Researcher: The target is a phage tail assembly protein from Klebsiella pneumoniae, possibly just one domain of it.

Target sequence: MTESKTIPGNTAEIKLDFPFTTLGGVEISTVTMRSPTVRDRLINLKSNKPESDATLDLIANLCGLEASDLMNMEVSDYFLLEKQFNVFLLPLAKRAKVK

Starting binder: SETEAQVRRMLRLLLALAERDPEDPDIEDQVRIIREFLTMTGGPFAWFAMAMEALELAEEVEDEKVRELLREVARKMIRFGEEQLRREMRERGQ

Predicted complex (target, then binder):
């Protein structure tokens, strides 16, 4: 096994207040979001969609979901995902959570 | 610019959080995220542009507590933009 290093903040787990069901019938109560890469940002920037639709697509992809799946979320839970996405735009040292 | 567009989205999230619950601790965390992002990516005029956006949003808000929160955020953005402008002028040998 090759040595691997885990960098804090590469993924985040977001517990939902209002679990929802995906179009595929999967119940989601916790969302795992990966940090965006340069490729993710380039794909998003080249999108011809309105910015809000493009952002929804990006966040869905980072969560391993479809944009249509996120449309079923309680809006306050979606705000938690959007907040986490914004945290990932910061350098690692600046990502500390406020409790 | 893309920095401004991203901060505009961050500011709209701040408003949504405040309208839901002006006492939500996530509001202060969102303000910190905006500050850190602009500090790392924006020039002083980005701060001023975002201050104007916050003031425009405040005019549309009915809740006086949320309106005053947005005005305070705008005042902070103006101060930080002025500080950054002064710093950049010193670095140019002004």
């Amino acid at each position: 096994m090759t040595e691997s290093k885990t960098i804090p903040g590469n993924t985040a787990e977001i517990k939902l207040d209002f679990p929802f069901t995906t179009l595929g019938g999967v119940e989601i109560s916790t969302v795992t979001m990966r940090s965006p890469t340069v490729r993710d940002r380039l794909i998003n920037l080249k999108s011809n969609k309105p910015e809000s639709d493009a952002t929804l697509d990006l966040i869905a992809n980072l969560c391993g979901l479809e944009a249509s799946d996120l449309m079923n979320m309680e809006v306050s839970d979606y705000f938690l995902l959007e907040k986490q996405f914004n945290v990932f735009l910061l350098p690692l040292a600046k990502r500390a959570k406020v409790k | 610019s893309e920095t401004e567009a991203q901060v505009r989205r961050m500011l709209r999230l701040l408003l949504a959080l405040a309208e839901r619950d002006p006492e939500d601790p996530d509001i202060e965390d969102q303000v910190r995220i905006i500050r850190e992002f602009l500090t790392m990516t924006g020039g002083p005029f980005a701060w001023f542009a975002m201050a104007m956006e916050a003031l425009e949003l405040a005019e549309e808000v009915e809740d006086e507590k949320v309106r005053e929160l947005l005005r305070e955020v705008a005042r902070k953005m103006i101060r930080f933009g002025e500080e950054q402008l002064r710093r950049e002028m010193r670095e140019r040998g002004q």

What is the site like?

Modeller: It is mostly helical, with hydrophobic F79, L89 and L90 among polar residues such as K83 and N86. The binder's first two helices lie against it. All structures and binding outcomes here are computed, and none is measured.

Researcher: I'm curious whether the binder substitutions Q to E at position 6 and M to Q at position 10 leave the target bound more firmly.

Modeller: No, predicted binding is less firm, so the start remains the running best. Q6 hydrogen-bonds to the target's N86 and touches L89, while M10 rests against N86. The variant has no reliable placement, and either substitution could be responsible.

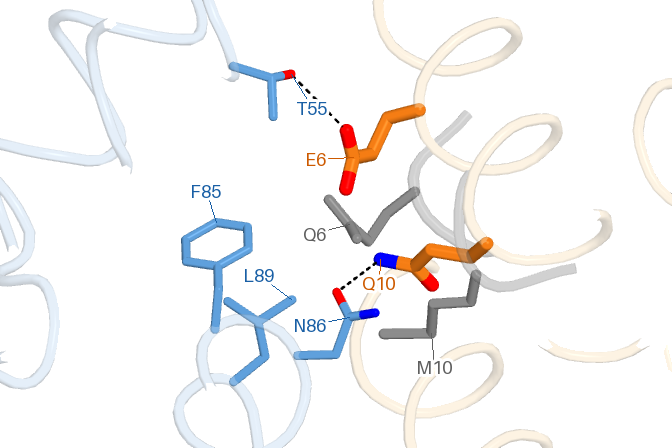
Substitutions at positions 6 (Q to E) and 10 (M to Q) near target N86 and L89, with old side chains gray, new ones orange and target residues blue. These views use one predicted model apiece and draw its polar contacts as dashes; some don't hold up in repeat predictions, and the text doesn't count them.

Researcher: Do E to D at position 2, M to Q at position 10 and E to D at position 36 tighten or loosen the modelled complex?

Modeller: They loosen it, leaving its arrangement uncertain. The original glutamates form salt bridges with the target's R41 and K94. Shorter aspartates may not reach, though the methionine is lost too.

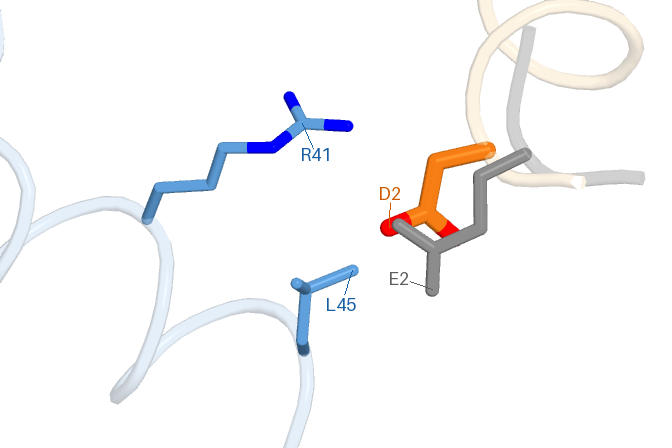
E to D at position 2, overlaid on the earlier pose, near target R41 and L45.

Researcher: Tell me whether I to A at position 33 affects binding.

Modeller: It seems to: predicted binding weakens, with no dependable pose. I33 nestles among the target's K83, N86, V87 and L90, a space alanine probably cannot fill.

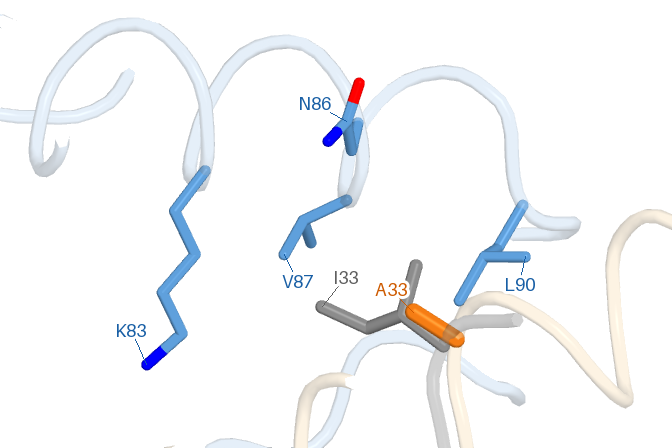
I to A at position 33, overlaid on the earlier pose, near target K83, N86, V87 and L90.

Researcher: Does L to M at position 17 give a firmer hold?

Modeller: Yes, far firmer in the prediction, and this becomes the running best. Leucine only grazes the target's F79, whereas methionine lies against both F79 and K83, probably thanks to its longer, flexible chain. The binder's R20 also gains a salt bridge with the target's E74.

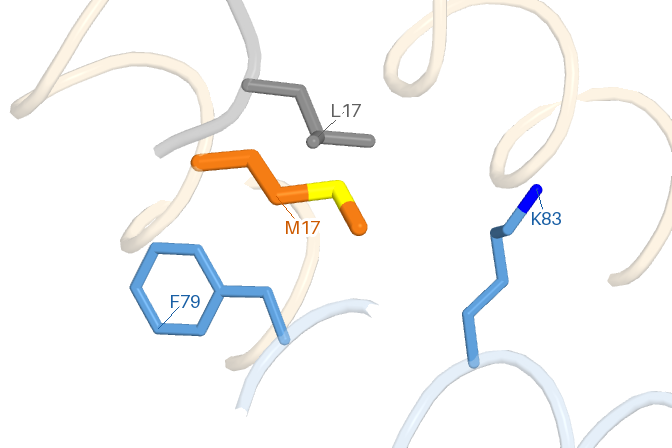
L to M at position 17, near target F79 and K83.

Researcher: Does M to S at position 10 tighten or loosen the complex?

Modeller: It loosens the modelled complex greatly, and no clear pose emerges. Small, polar serine presumably cannot cover the target's N86 as methionine does.

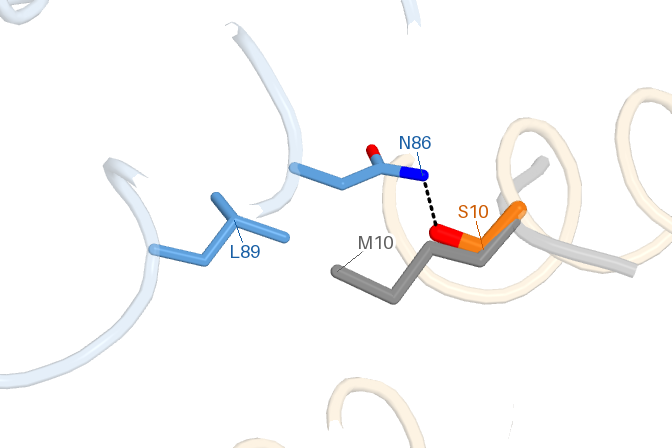
M to S at position 10, near target N86 and L89.

Researcher: Do L to A at position 13 and A to N at position 16 affect binding?

Modeller: Predicted binding weakens sharply, and the placement becomes unreliable. L13 sits against the target's F79, E82 and K83, and A16 against F79. Shrinking one may leave a cavity, while enlarging the other may crowd the ring.

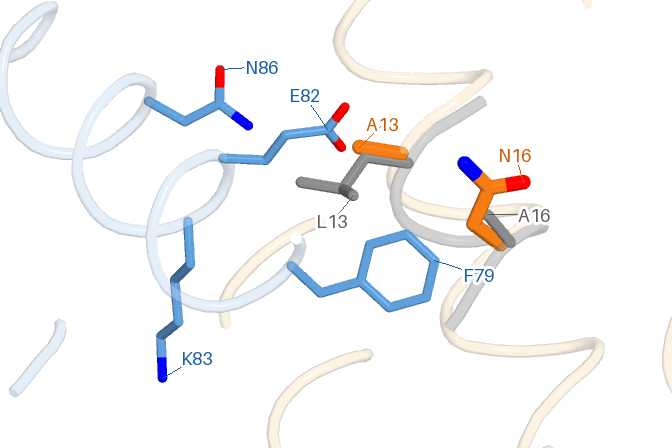
L to A at position 13 and A to N at position 16, near target F79, E82 and K83.

Researcher: Is the target held more firmly with L to I at position 13?

Modeller: No, far less firmly in the model, which finds no convincing pose. Isoleucine matches leucine's size but branches nearer the backbone, so the fit against the target's F79, E82 and K83 seems to depend on shape.

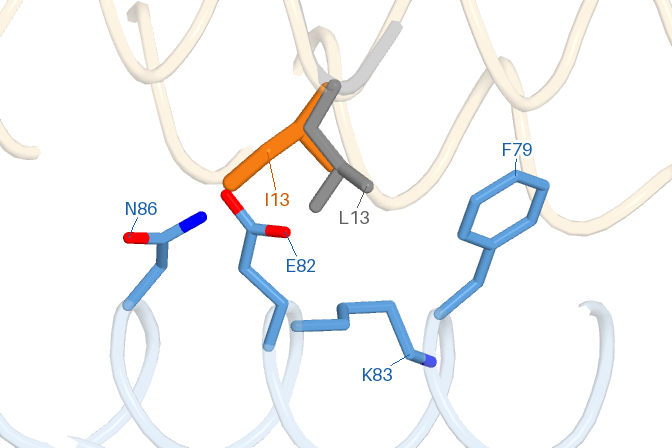
L to I at position 13, overlaid on the earlier pose, near target F79, E82 and K83.

Researcher: Do R to E at position 32 and M to S at position 40 tighten or loosen things?

Modeller: They tighten the modelled complex, and both carry forward. Position 32 trades a hydrogen bond to the backbone of the target's K94, and contact with A96, for contact with V98. Position 40 still touches the target's P91. An acid may suit this lysine-rich stretch, but neither substitution can be credited alone.

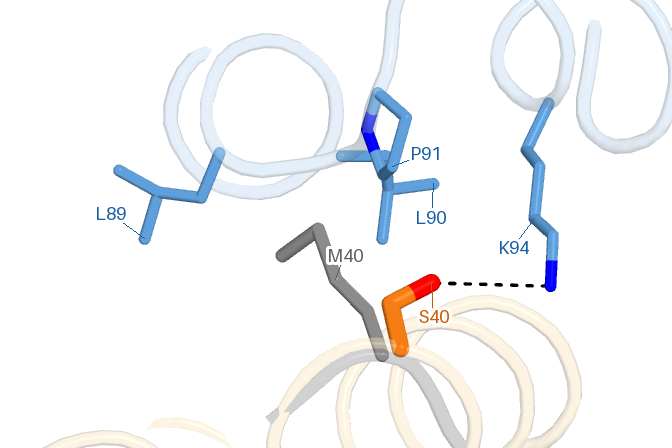
M to S at position 40, near target L90, P91 and K94.

Researcher: Tell me whether M to L at position 10 and D to S at position 29 affect binding.

Modeller: Predicted binding weakens greatly, with no trustworthy pose. Serine cannot keep D29's salt bridge to the target's K83, and leucine may fit N86 less well than methionine. Their effects cannot be separated.

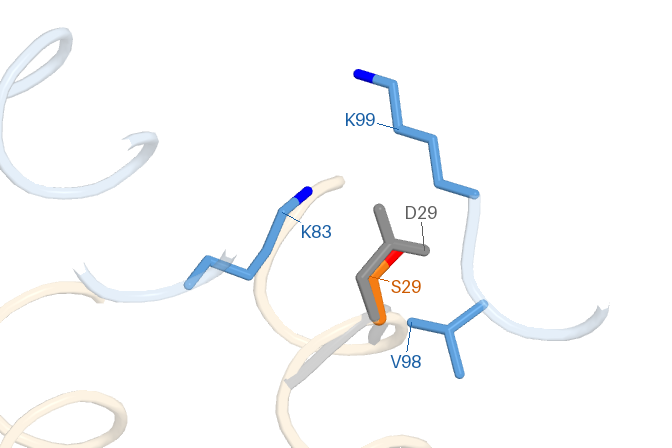
D to S at position 29, overlaid on the earlier pose, near target K83.

Researcher: Does F to K at position 80 make the hold firmer?

Modeller: No, it is predicted to be about as firm, so the running best stays. Neither side chain, on the binder's fourth helix, makes steady contact with the target.

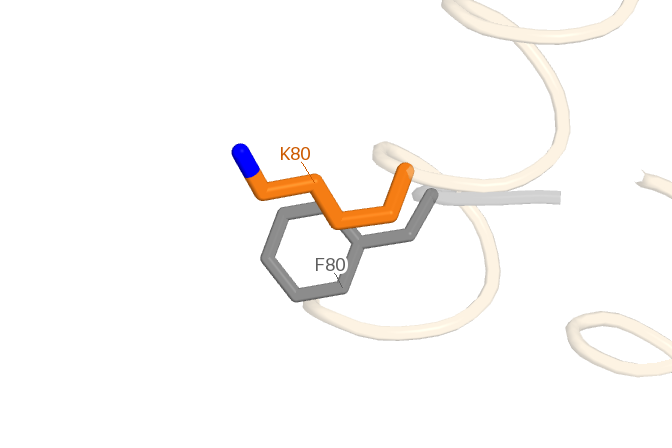
F to K at position 80, with no target residue close enough to draw.

Researcher: Does L to M at position 13 tighten or loosen the complex?

Modeller: It loosens the modelled complex greatly and leaves the pose unresolved. Methionine is hydrophobic too, which again suggests that the target's F79, E82 and K83 favor leucine's particular shape.

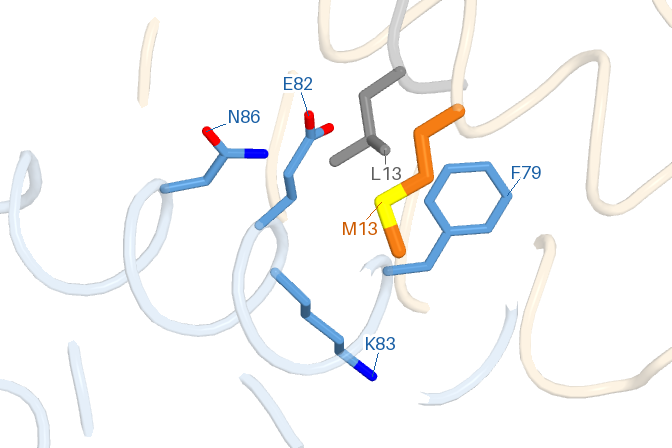
L to M at position 13, near target F79, E82 and K83.

Researcher: Do E to K at position 2 and E to G at position 36 affect binding?

Modeller: Predicted binding falls steeply, without a settled pose. E2 touches the target's L45, and lysine there might repel nearby R41. Glycine gives up E36's contacts with the target's L90 and K94 and may destabilize the helix. Either could matter.

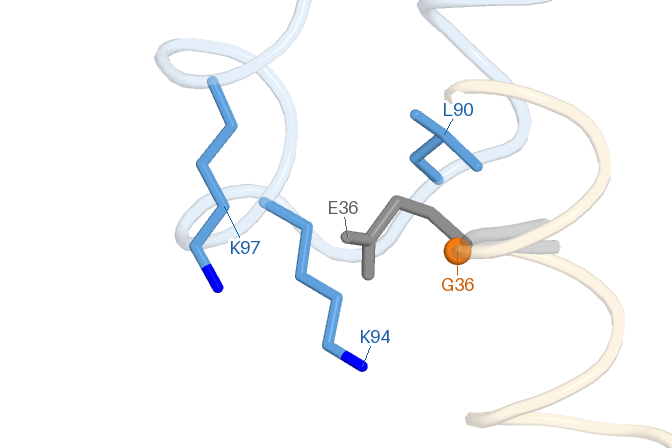
E to G at position 36, overlaid on the earlier pose, near target L90, K94 and K97.

Researcher: I'm curious whether D to N at position 29 binds the target more firmly.

Modeller: No, far less firmly, by prediction. Asparagine hydrogen-bonds to the target's K83 and touches K99, but the salt bridge with K83 is gone. The two side chains are similar in size, so charge probably matters.

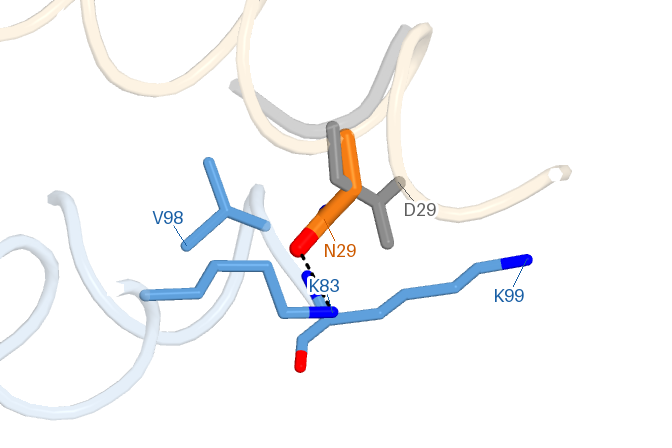
D to N at position 29, near target K83 and K99.

Researcher: Does M to I at position 17 tighten or loosen the complex?

Modeller: It loosens it in the model. Isoleucine keeps the target's F79 but loses K83, consistent with methionine's reach being useful.

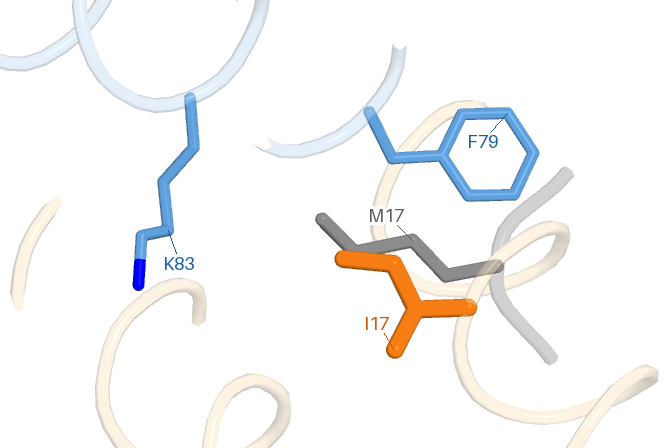
M to I at position 17, near target F79 and K83.

Researcher: Tell me whether R to H at position 20, D to E at position 26 and F to Y at position 37 affect binding.

Modeller: They seem to: predicted binding improves, giving a new running best. H20 gives up the salt bridge to the target's E74, keeps V75 and adds F79. E26 still pairs with the target's K83 and also reaches L80, while Y37 retains L89 and L90. The added packing may explain the gain, but no substitution is isolated.

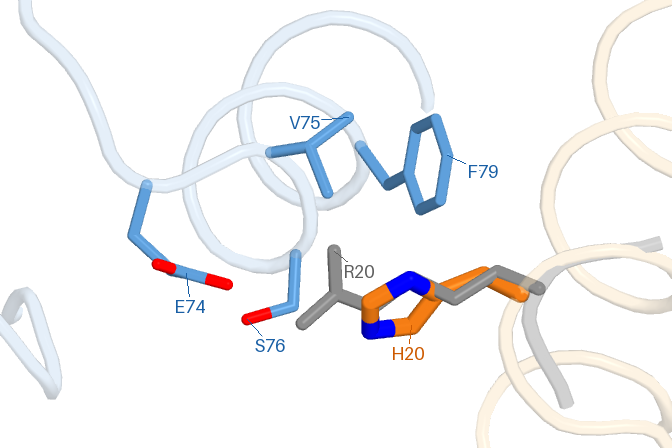
R to H at position 20, near target E74, V75 and F79.

Researcher: Do Q to M at position 30 and F to E at position 80 give a firmer hold?

Modeller: No, the predicted hold is about the same, so neither is kept. M30 settles against the target's K83 and N86, which glutamine only brushes, but the binder's L13 loses K83, perhaps offsetting that. Position 80 remains out of steady contact.

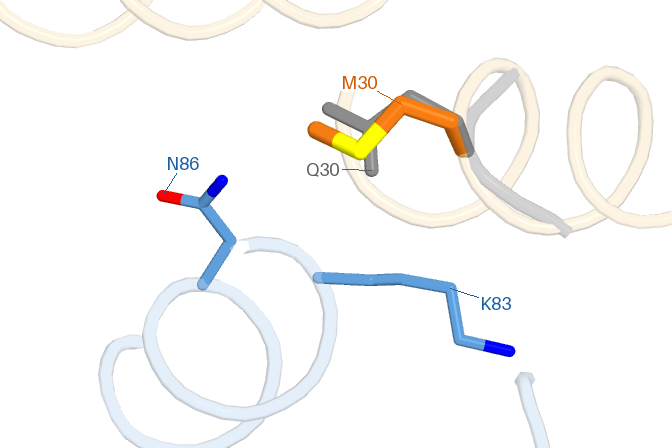
Q to M at position 30, near target K83 and N86.

Researcher: Does M to L at position 77 tighten or loosen the complex?

Modeller: Neither; the modelled binding is essentially unchanged, and the running best stands. This fourth-helix position has no lasting target contact either way.

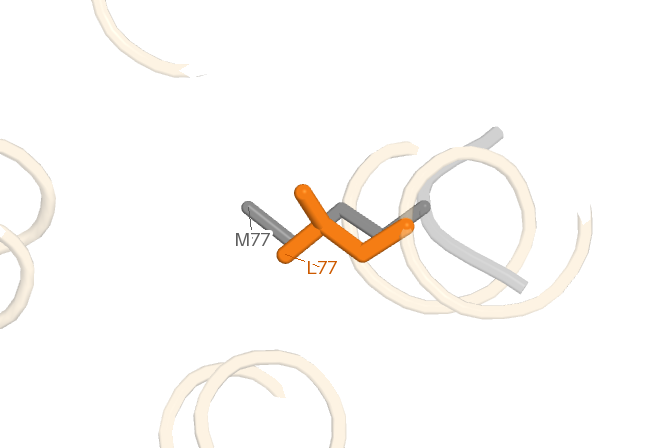
M to L at position 77, with no target residue close enough to draw.

Researcher: Do R to P at position 9 and Q to M at position 30 affect binding?

Modeller: Predicted binding weakens. Proline touches the target's E51 but loses arginine's salt bridge and may distort the helix, while M30 contacts the target's N86. Since M30 appeared earlier without a net cost, proline is the likelier cause.

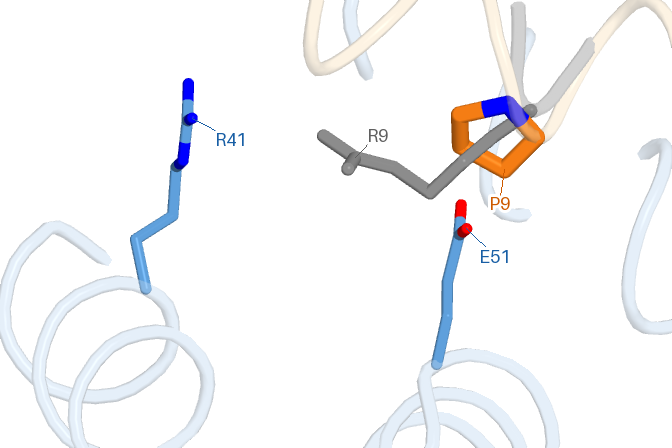
R to P at position 9, near target R41 and E51.

Researcher: Is the target bound more firmly with R to D at position 9?

Modeller: No, less firmly in the prediction. A salt bridge with the target's E51 gives way to neighboring negative charges, which probably outweighs removing arginine's repulsion from the target's R41.

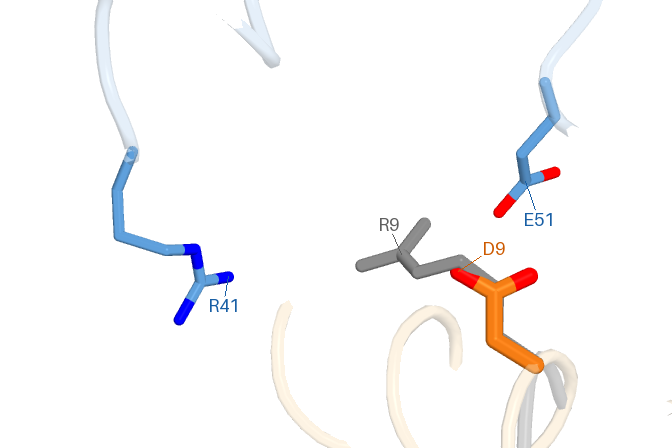
R to D at position 9, near target R41 and E51.

Researcher: Which design is best overall?

Modeller: The one carrying M17, H20, E26, E32, Y37 and S40. It has a confidently modelled interface and is predicted to bind far better than the start.

Final binder: SETEAQVRRMLRLLLAMAEHDPEDPEIEDQVEIIREYLTSTGGPFAWFAMAMEALELAEEVEDEKVRELLREVARKMIRFGEEQLRREMRERGQ

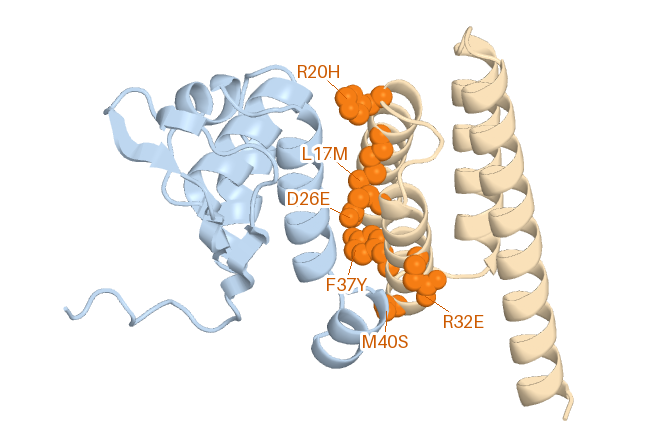
The final complex, with the target pale blue, the binder pale orange and substituted side chains as orange spheres.

Researcher: What does this target want from a binder?

Modeller: The predictions favor closely fitted hydrophobic side chains: leucine at binder position 13 and methionine at 17 against the target's F79 and K83, methionine at 10 against N86, and isoleucine at 33 beside V87 and L90.

Around these, they favor complementary charges: arginine at binder position 9 for the target's E51, and aspartate at 29 for K83. Glutamates at 26 and 36 also pair with target lysines, although their individual worth is unresolved, as is that of the binder's H20, E32, Y37 and S40.

They disfavor shrinking the binder's 10 or 33, reshaping 13 or 17, neutralizing 29, and placing an acid or probably proline at 9. The substitutions at binder positions 77 and 80, away from the interface, make little predicted difference.